Student: The binder covers a patch of strands, adjoining loops and a small helical stretch on the target, a C-type lysozyme inhibitor domain-containing protein from Paracoccus.

The target sequence is: MEQRMETLAGDAQDLGPRIRKAGPANPAVPLMKGSVMIRATVALLALSTPLLAEDLTLPLDPGVKAETITARYSCNGGAPFEVRYINAGENSLALVPVAGASRIFVSTVSASGARYVSGALEWWSKGDDATLIDTMDEAATQQCVAAPA

The starting minibinder, of 63 residues, is: SNHEANYLNMSEEVFGKMIERLIEMIESRFEEGELSPEERKRRLEHVQRMIENYKKKVAERKQ

Folding the sequences together gives this model.
Amino acid sequence: MEQRMETLAGDAQDLGPRIRKAGPANPAVPLMKGSVMIRATVALLALSTPLLAEDLTLPLDPGVKAETITARYSCNGGAPFEVRYINAGENSLALVPVAGASRIFVSTVSASGARYVSGALEWWSKGDDATLIDTMDEAATQQCVAAPA
Amino acid sequence: SNHEANYLNMSEEVFGKMIERLIEMIESRFEEGELSPEERKRRLEHVQRMIENYKKKVAERKQ
């Protein structure tokens, strides 16, 4: 029972100032044997490494349940995409794809329909319609309609 | 790949709904104190230019 608290604080001494490389003194590396002029294939294989997506986990108070509602939309006749609405007690979120990435929008007050905000963006759903508004560039606004599942 | 703004290729019905929502958003933010009078004016003038640009685009399609 004696050694619980002391070892964590002392181990984080970093050595930043002592690592001064002599600079990038790379000798030329002429590896020209056989297929030298045509091949640059090695670098392409390094780009295929898969990455795992990370989940966001939000603890809820006891007894609060999360419900997810999925709706699909098409904007200006484009490819349909899915929006997820999450309701959990007083919390209301929308997960909206923006520029190929899922983006979290948080509900805000609305006299009409349901409004969600994320930075300068607003997702406003009303009936079968929804509008993605860029409050910094109105010309980028997209008008969307519910699409079949 | 579209160098034109997204709204120029909307149908007239869809464009009208978009404009209505934009104006509603601008007025709501102004009423809640999130926009100065000068910012509100600037944004509404931008919406007006969008309407004029759309009218020109529609006219070009009909020629």

How do they meet?

Tutor: The binder's first helix lies across target Trp124, Thr131, Ile133, Thr141 and Gln143, while its second meets target Thr135, Glu138 and Ala139. All structures and binding outcomes here are computed, not measured. Each variant is compared with the parent, the best design so far, and mutations are always in the binder.

Student: What happens with Asn6 to Phe and Glu24 to Arg?

Tutor: Asn6, in a loop, grazes target Asn76 and Ala139, and Glu24, in the first helix, rests against target Trp124. Predicted binding is reduced. The variant has no reliable placement on the target, so its contacts are unknown, and either the bulky ring or the charge reversal could be responsible.

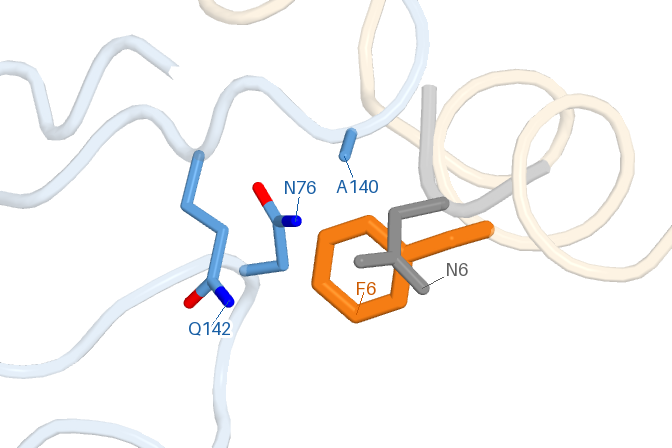
Asn6 to Phe is overlaid on the parent's pose, with the old side chain gray, the new one orange, and target Asn76, Ala140 and Gln142 blue. The close-ups each come from a single predicted structure, whose polar contacts are dashed; a bond that most other predictions lack is treated as absent in the text.

Student: And Met18 to Ile with Arg21 to Glu?

Tutor: Both are in the first helix. Met18 touches target Thr141, while Arg21 lies against target Trp124 and Thr131, close to the similarly charged Lys126. The pair reduces predicted binding and leaves the binder's position uncertain. Glutamate might seem a natural partner for that lysine, but any attraction is apparently outweighed by losses at one or both positions.

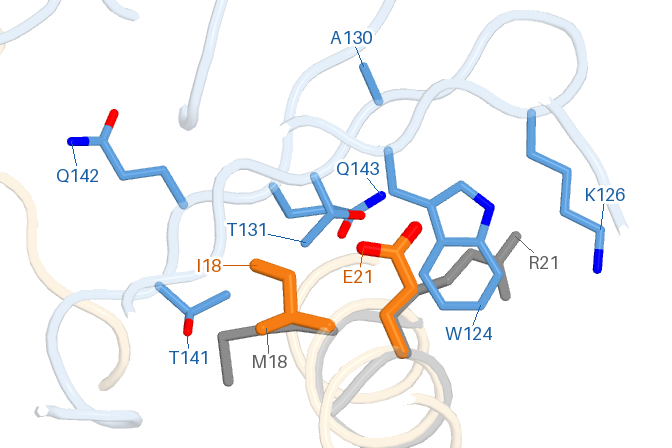
Arg21 to Glu and Met18 to Ile are overlaid on the parent's pose near target Trp124, Lys126 and Thr141.

Student: What about Asn6 to His and Arg43 to Lys?

Tutor: Asn6 skims target Asn76 and Ala139. Arg43, in the second helix, hydrogen bonds to the backbone of target Thr135 and lies against Glu138, forming a salt bridge. Predicted binding is improved, and this becomes the parent. His6 meets target Ala140 and hydrogen bonds to the backbone of Thr141, while Lys43 keeps the hydrogen bond and salt bridge. The new loop contacts may help, but neither mutation is tested alone.

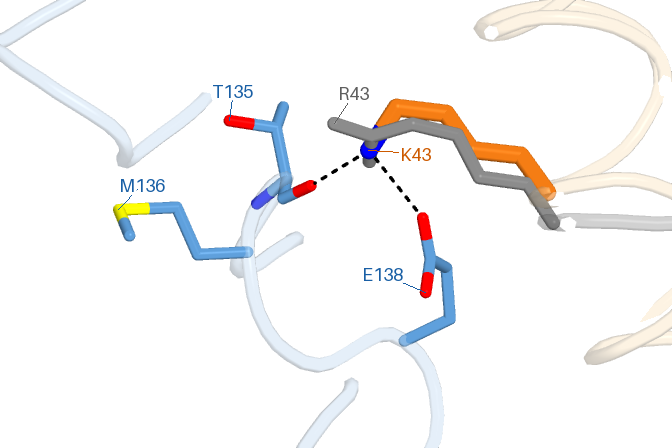
Arg43 to Lys is shown beside target Thr135, Met136 and Glu138.

Student: How does Arg21 to Leu fare?

Tutor: In this parent, Arg21 touches target Lys126 and Thr131. Predicted binding is greatly reduced, and no dependable complex emerges. Leucine removes the pairing of like charges, but probably lacks the reach and polar tip that suit this part of the strands.

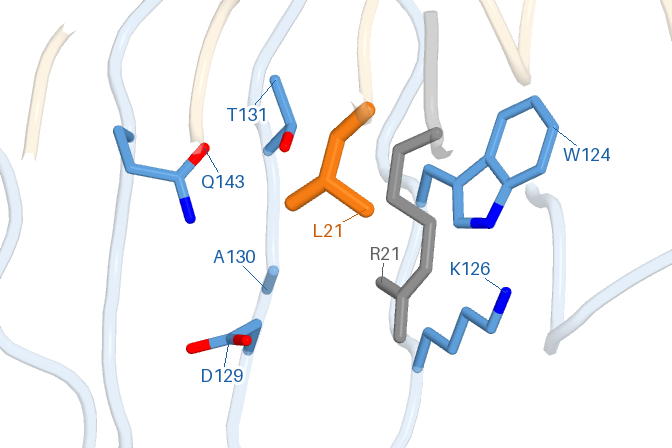
Arg21 to Leu is shown among target Trp124, Lys126 and Thr131.

Student: What does Lys43 to Gln do?

Tutor: Lys43 bonds to the target's Thr135 backbone and pairs with its Glu138. Here predicted binding is sharply reduced, with no clear docking position. Glutamine can donate hydrogen bonds but cannot form a salt bridge, which suggests that the positive charge matters.

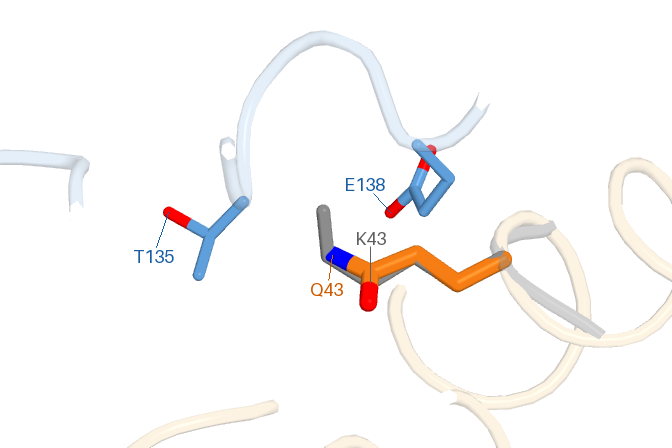
Lys43 to Gln is overlaid on the parent's pose beside target Thr135 and Glu138.

Student: And Tyr7 to Met?

Tutor: Tyr7, a loop residue, rests on target Ala139. The mutation strongly reduces predicted binding, and the new contacts cannot be read. A flat, rigid ring may cover the small alanine, or steady the binder's loop, better than a flexible chain does.

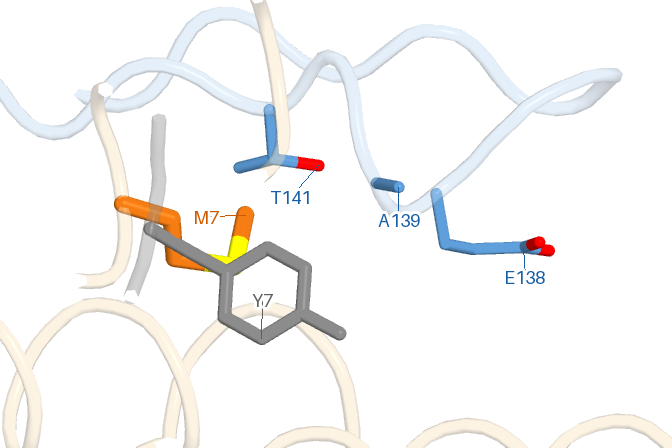
Tyr7 to Met is shown near target Glu138, Ala139 and Thr141.

Student: What comes of Met18 to Glu with Met25 to Ala?

Tutor: Met18 contacts target Thr141, and Met25, further along the first helix, spans target Trp124, Ile133 and Thr135. Predicted binding is reduced by a wide margin, without a trustworthy arrangement of the chains. Adding charge at one packed position and shrinking the other could each cost nonpolar contact.

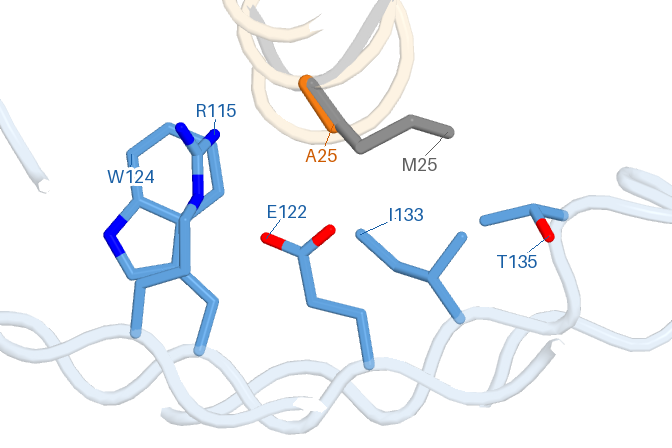
Met25 to Ala is overlaid on the parent's pose near target Trp124, Ile133 and Thr135.

Student: Suppose Arg21 to Leu comes with Arg29 to Lys?

Tutor: Arg21 lies against target Lys126 and Thr131, and Arg29, also in the first helix, against target Thr135. Predicted binding is much reduced, and the placement is unresolved. Leu21 alone already causes a large loss, so this says little about Lys29 except that it offers no rescue.

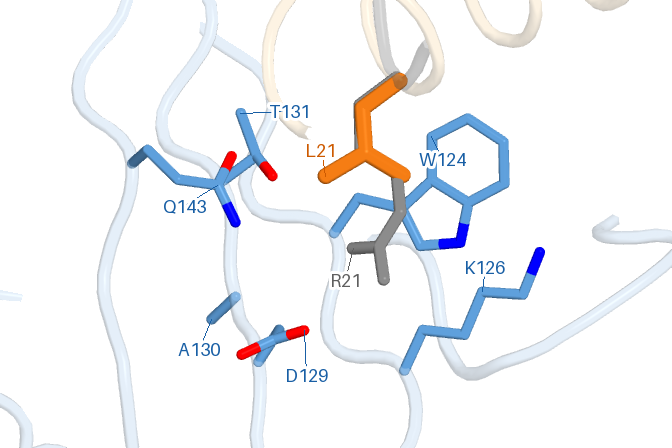
Arg21 to Leu is overlaid on the parent's pose among target Trp124, Lys126 and Thr131.

Student: What about Leu22 to Met?

Tutor: Leu22, in the first helix, nestles among target Ile133, Glu138 and Thr141. Predicted binding is greatly reduced, with no convincing bound structure. Both side chains are hydrophobic, so leucine's compact, branched shape is probably what fits here.

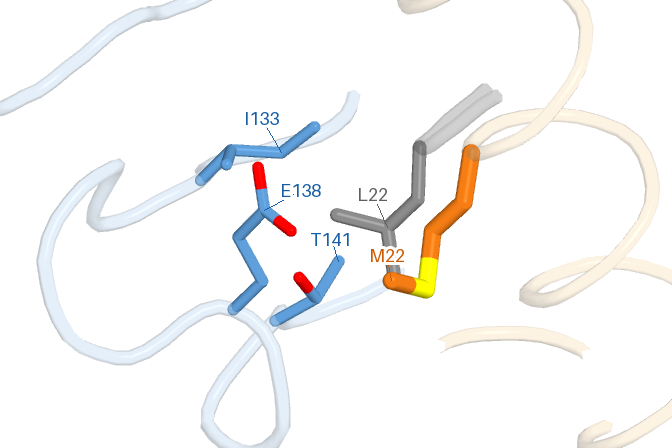
Leu22 to Met is shown with target Ile133, Glu138 and Thr141.

Student: And Met25 to Glu together with Met50 to Lys?

Tutor: Met25 covers target Trp124, Ile133 and Thr135, while Met50, in the second helix, leans on target Glu138 and Ala139. Together the mutations reduce predicted binding severely, leaving the interface undefined. Both put charge where a nonpolar chain sits against the target, which may be costly, though their effects cannot be separated.

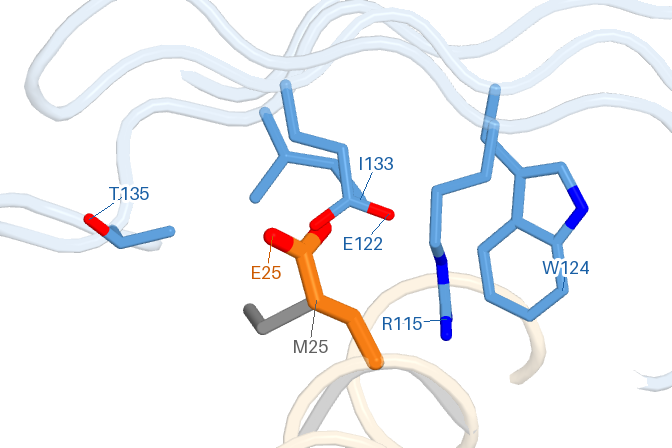
Met25 to Glu is overlaid on the parent's pose near target Glu122, Trp124 and Ile133.

Student: How do Arg29 to Val, Glu32 to Phe and Lys43 to Leu do together?

Tutor: Arg29 touches target Thr135, and Glu32, on the same helix, touches target Val109. Lys43 links to the target's Thr135 backbone and Glu138. Predicted binding is heavily reduced, and the binder cannot be placed with confidence. Losing the lysine's charge is a plausible cause, as with Gln43, but the other mutations may contribute.

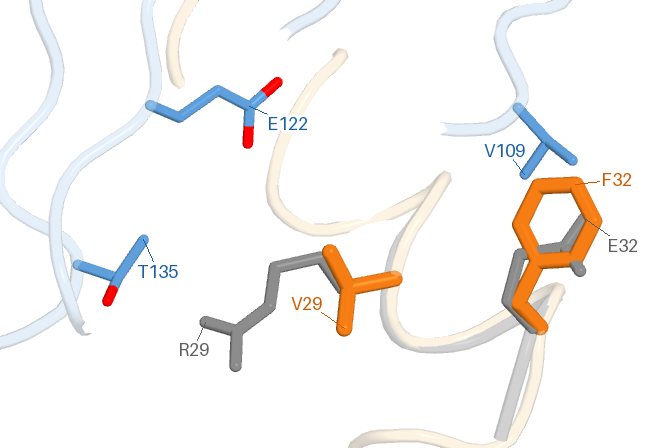
Glu32 to Phe and Arg29 to Val are overlaid on the parent's pose near target Val109, Glu122 and Thr135.

Student: What does Met18 to Gln do alone?

Tutor: Met18 sits against target Thr141. With glutamine, predicted binding is sharply reduced, and no reliable contacts emerge. The two side chains are similar in size, so the position seems to need methionine's nonpolar character.

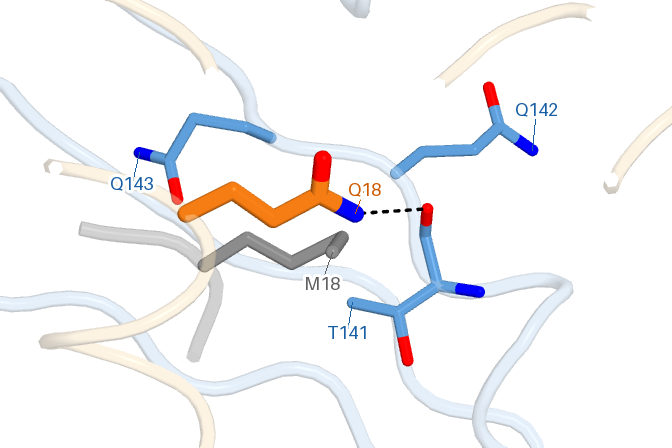
Met18 to Gln is shown beside target Thr141, Gln142 and Gln143.

Student: What about Val14 to Gln, Glu32 to Ser and Leu44 to Val?

Tutor: In the first helix, Val14 contacts target Gln143 and Glu32 contacts target Val109. Leu44, in the second, has no lasting contact with the target. This combination improves predicted binding and becomes the parent. Gln14 only brushes target Gln143, and neither Ser32 nor Val44 holds a steady contact. Binder Arg29, however, gains a salt bridge to target Glu122, while also nearing the positive Arg115. That bridge may explain the gain, but no single mutation can be credited.

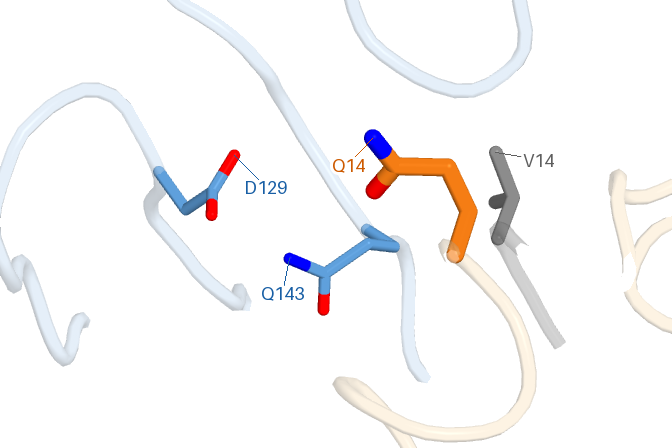
Val14 to Gln is shown near target Asp129 and Gln143.

Student: And Arg21 to Glu with Ser28 to Ala?

Tutor: Arg21 now lies across target Trp124, Lys126 and Thr131, and Ser28, in the first helix, hydrogen bonds to target Arg115. Predicted binding is greatly reduced, with the docking left uncertain. Alanine lacks the hydroxyl for that bond, although replacing Arg21 might be enough to explain the loss.

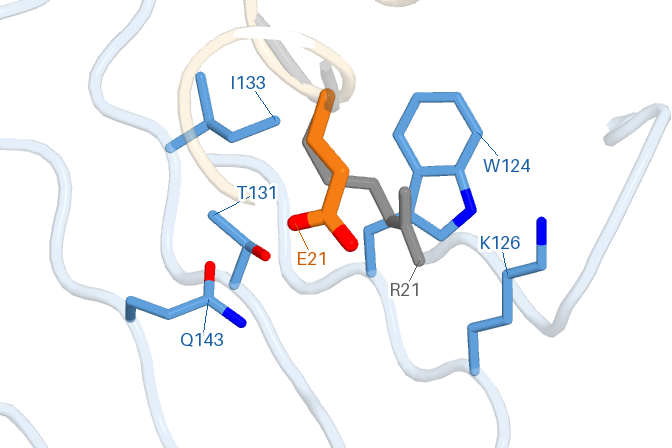
Arg21 to Glu is overlaid on the parent's pose among target Trp124, Lys126 and Thr131.

Student: How about Met18 to Gln plus Arg21 to Met?

Tutor: Met18 touches target Thr141 and Gln143 in this parent, and Arg21 touches target Trp124, Lys126 and Thr131. The result is strongly reduced predicted binding and no credible complex. Gln18 alone is damaging in the previous parent, so the share due to Met21 is unclear.

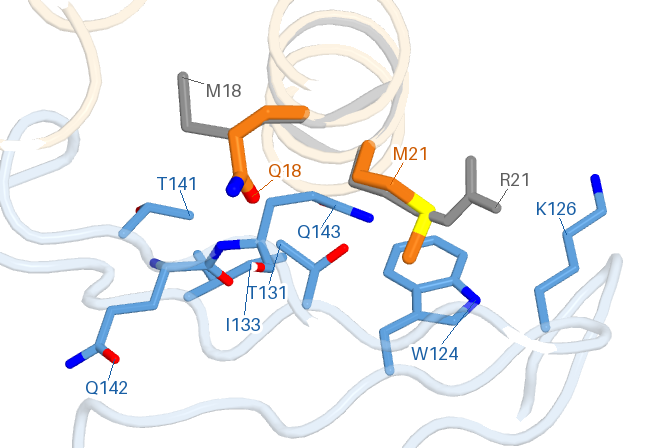
Arg21 to Met and Met18 to Gln are overlaid on the parent's pose near target Trp124, Thr131 and Thr141.

Student: What happens with just Arg21 to Gln?

Tutor: Arg21 reaches over target Trp124, Lys126 and Thr131. Predicted binding is much reduced, and the binder's position is undetermined. Since neither glutamine nor leucine substitutes, arginine's length and flat, charged tip probably matter more than any repulsion from the target's lysine.

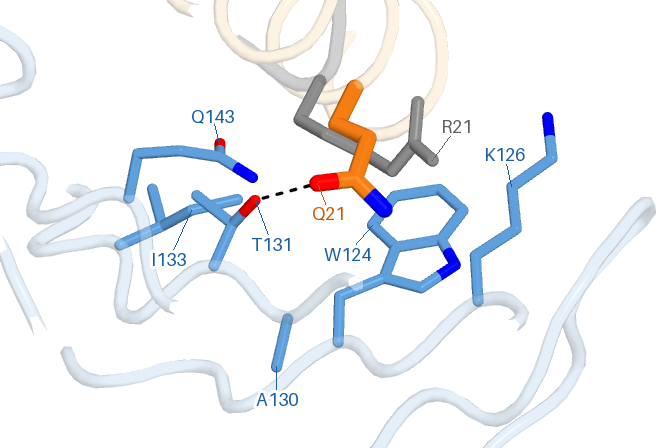
Arg21 to Gln is shown among target Trp124, Lys126 and Thr131.

Student: And Leu22 to Arg?

Tutor: Leu22 fits against target Ile133, Glu138 and Thr141. Arginine reduces predicted binding steeply and gives no dependable placement. Despite the nearby glutamate, this spot seems to prefer a compact nonpolar side chain, consistent with the methionine result.

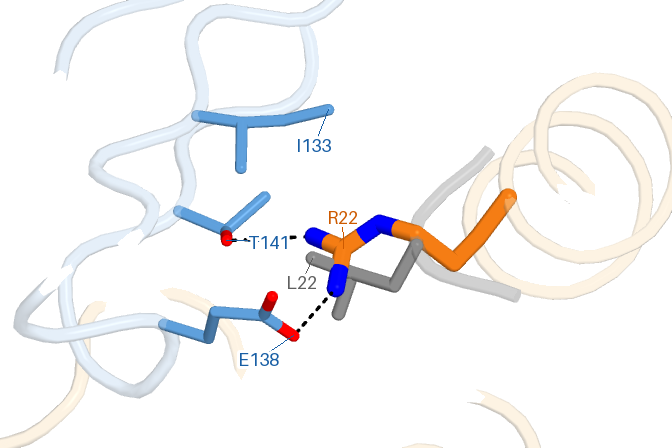
Leu22 to Arg is shown with target Ile133, Glu138 and Thr141.

Student: What follows from His6 to Lys, Arg21 to Asp and Glu24 to Ile?

Tutor: His6 here lightly contacts target Asn76 and the stretch from Ala139 to Gln142. Arg21 meets target Trp124, Lys126 and Thr131, and Glu24 shares that tryptophan. Predicted binding is greatly reduced, and the new interface cannot be trusted. The loss of Arg21 is a likely contributor, but the other mutations are not cleared.

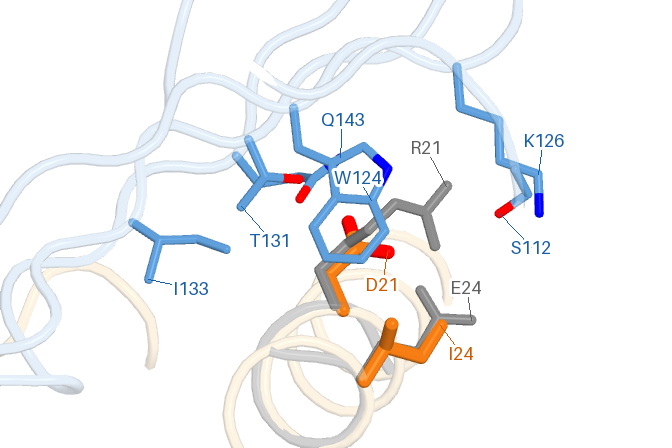
Arg21 to Asp and Glu24 to Ile are overlaid on the parent's pose near target Ser112, Trp124 and Lys126.

Student: How does Glu34 to Asp fare?

Tutor: Glu34 sits in the loop between the helices and makes no persistent contact with the target. Predicted binding is improved, and the mutation is kept. Asp34 has no steady target contact either, but binder Gln14 gains a hydrogen bond to target Gln143. The effect may be indirect, as the local contacts do not explain it.

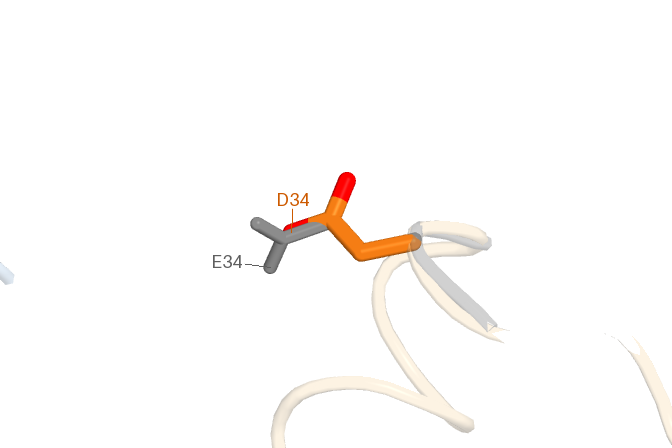
Glu34 to Asp is shown with no target residue close enough to be drawn.

Student: Which design is best overall?

Tutor: The one carrying Asn6 to His, Val14 to Gln, Glu32 to Ser, Glu34 to Asp, Arg43 to Lys and Leu44 to Val. Its predicted binding is greatly improved over the start, and its interface is modelled with confidence.

Its sequence is: SNHEAHYLNMSEEQFGKMIERLIEMIESRFESGDLSPEERKRKVEHVQRMIENYKKKVAERKQ

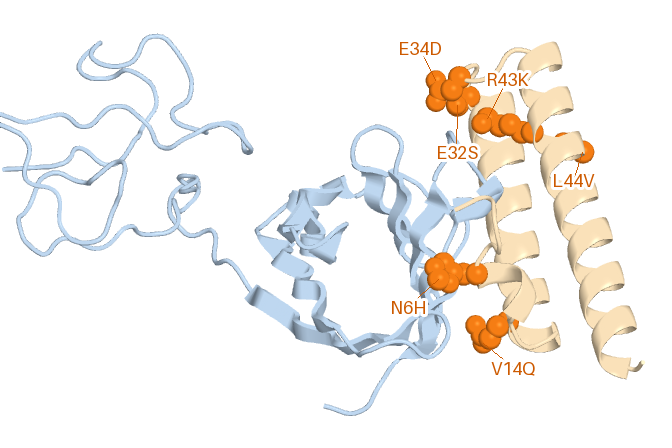
The whole final complex shows the target in pale blue and the binder in pale orange, with side chains that differ from the start as orange spheres.

Student: So what does this target want from a binder?

Tutor: The predictions favor a nonpolar core on the first helix, with Met18 against target Thr141 and Gln143 and branched Leu22 against target Ile133. They also favor a long Arg21 across target Trp124, Lys126 and Thr131, aromatic Tyr7 on target Ala139, and a positive residue at binder position 43 for target Glu138. Single mutations support each of these. Nonpolar Met25 and Met50 look useful too, though that evidence comes from combined mutations.

Around this core, the best model pairs binder Gln14, Lys17, Ser28, Arg29 and His46 with target Gln143, Asp129, Arg115, Glu122 and Glu138, respectively. The predictions argue against making the core polar, reshaping Leu22, neutralizing position 43, or replacing Arg21 merely because a like charge is nearby. They favor keeping that central chemistry and varying the edges and positions outside the interface.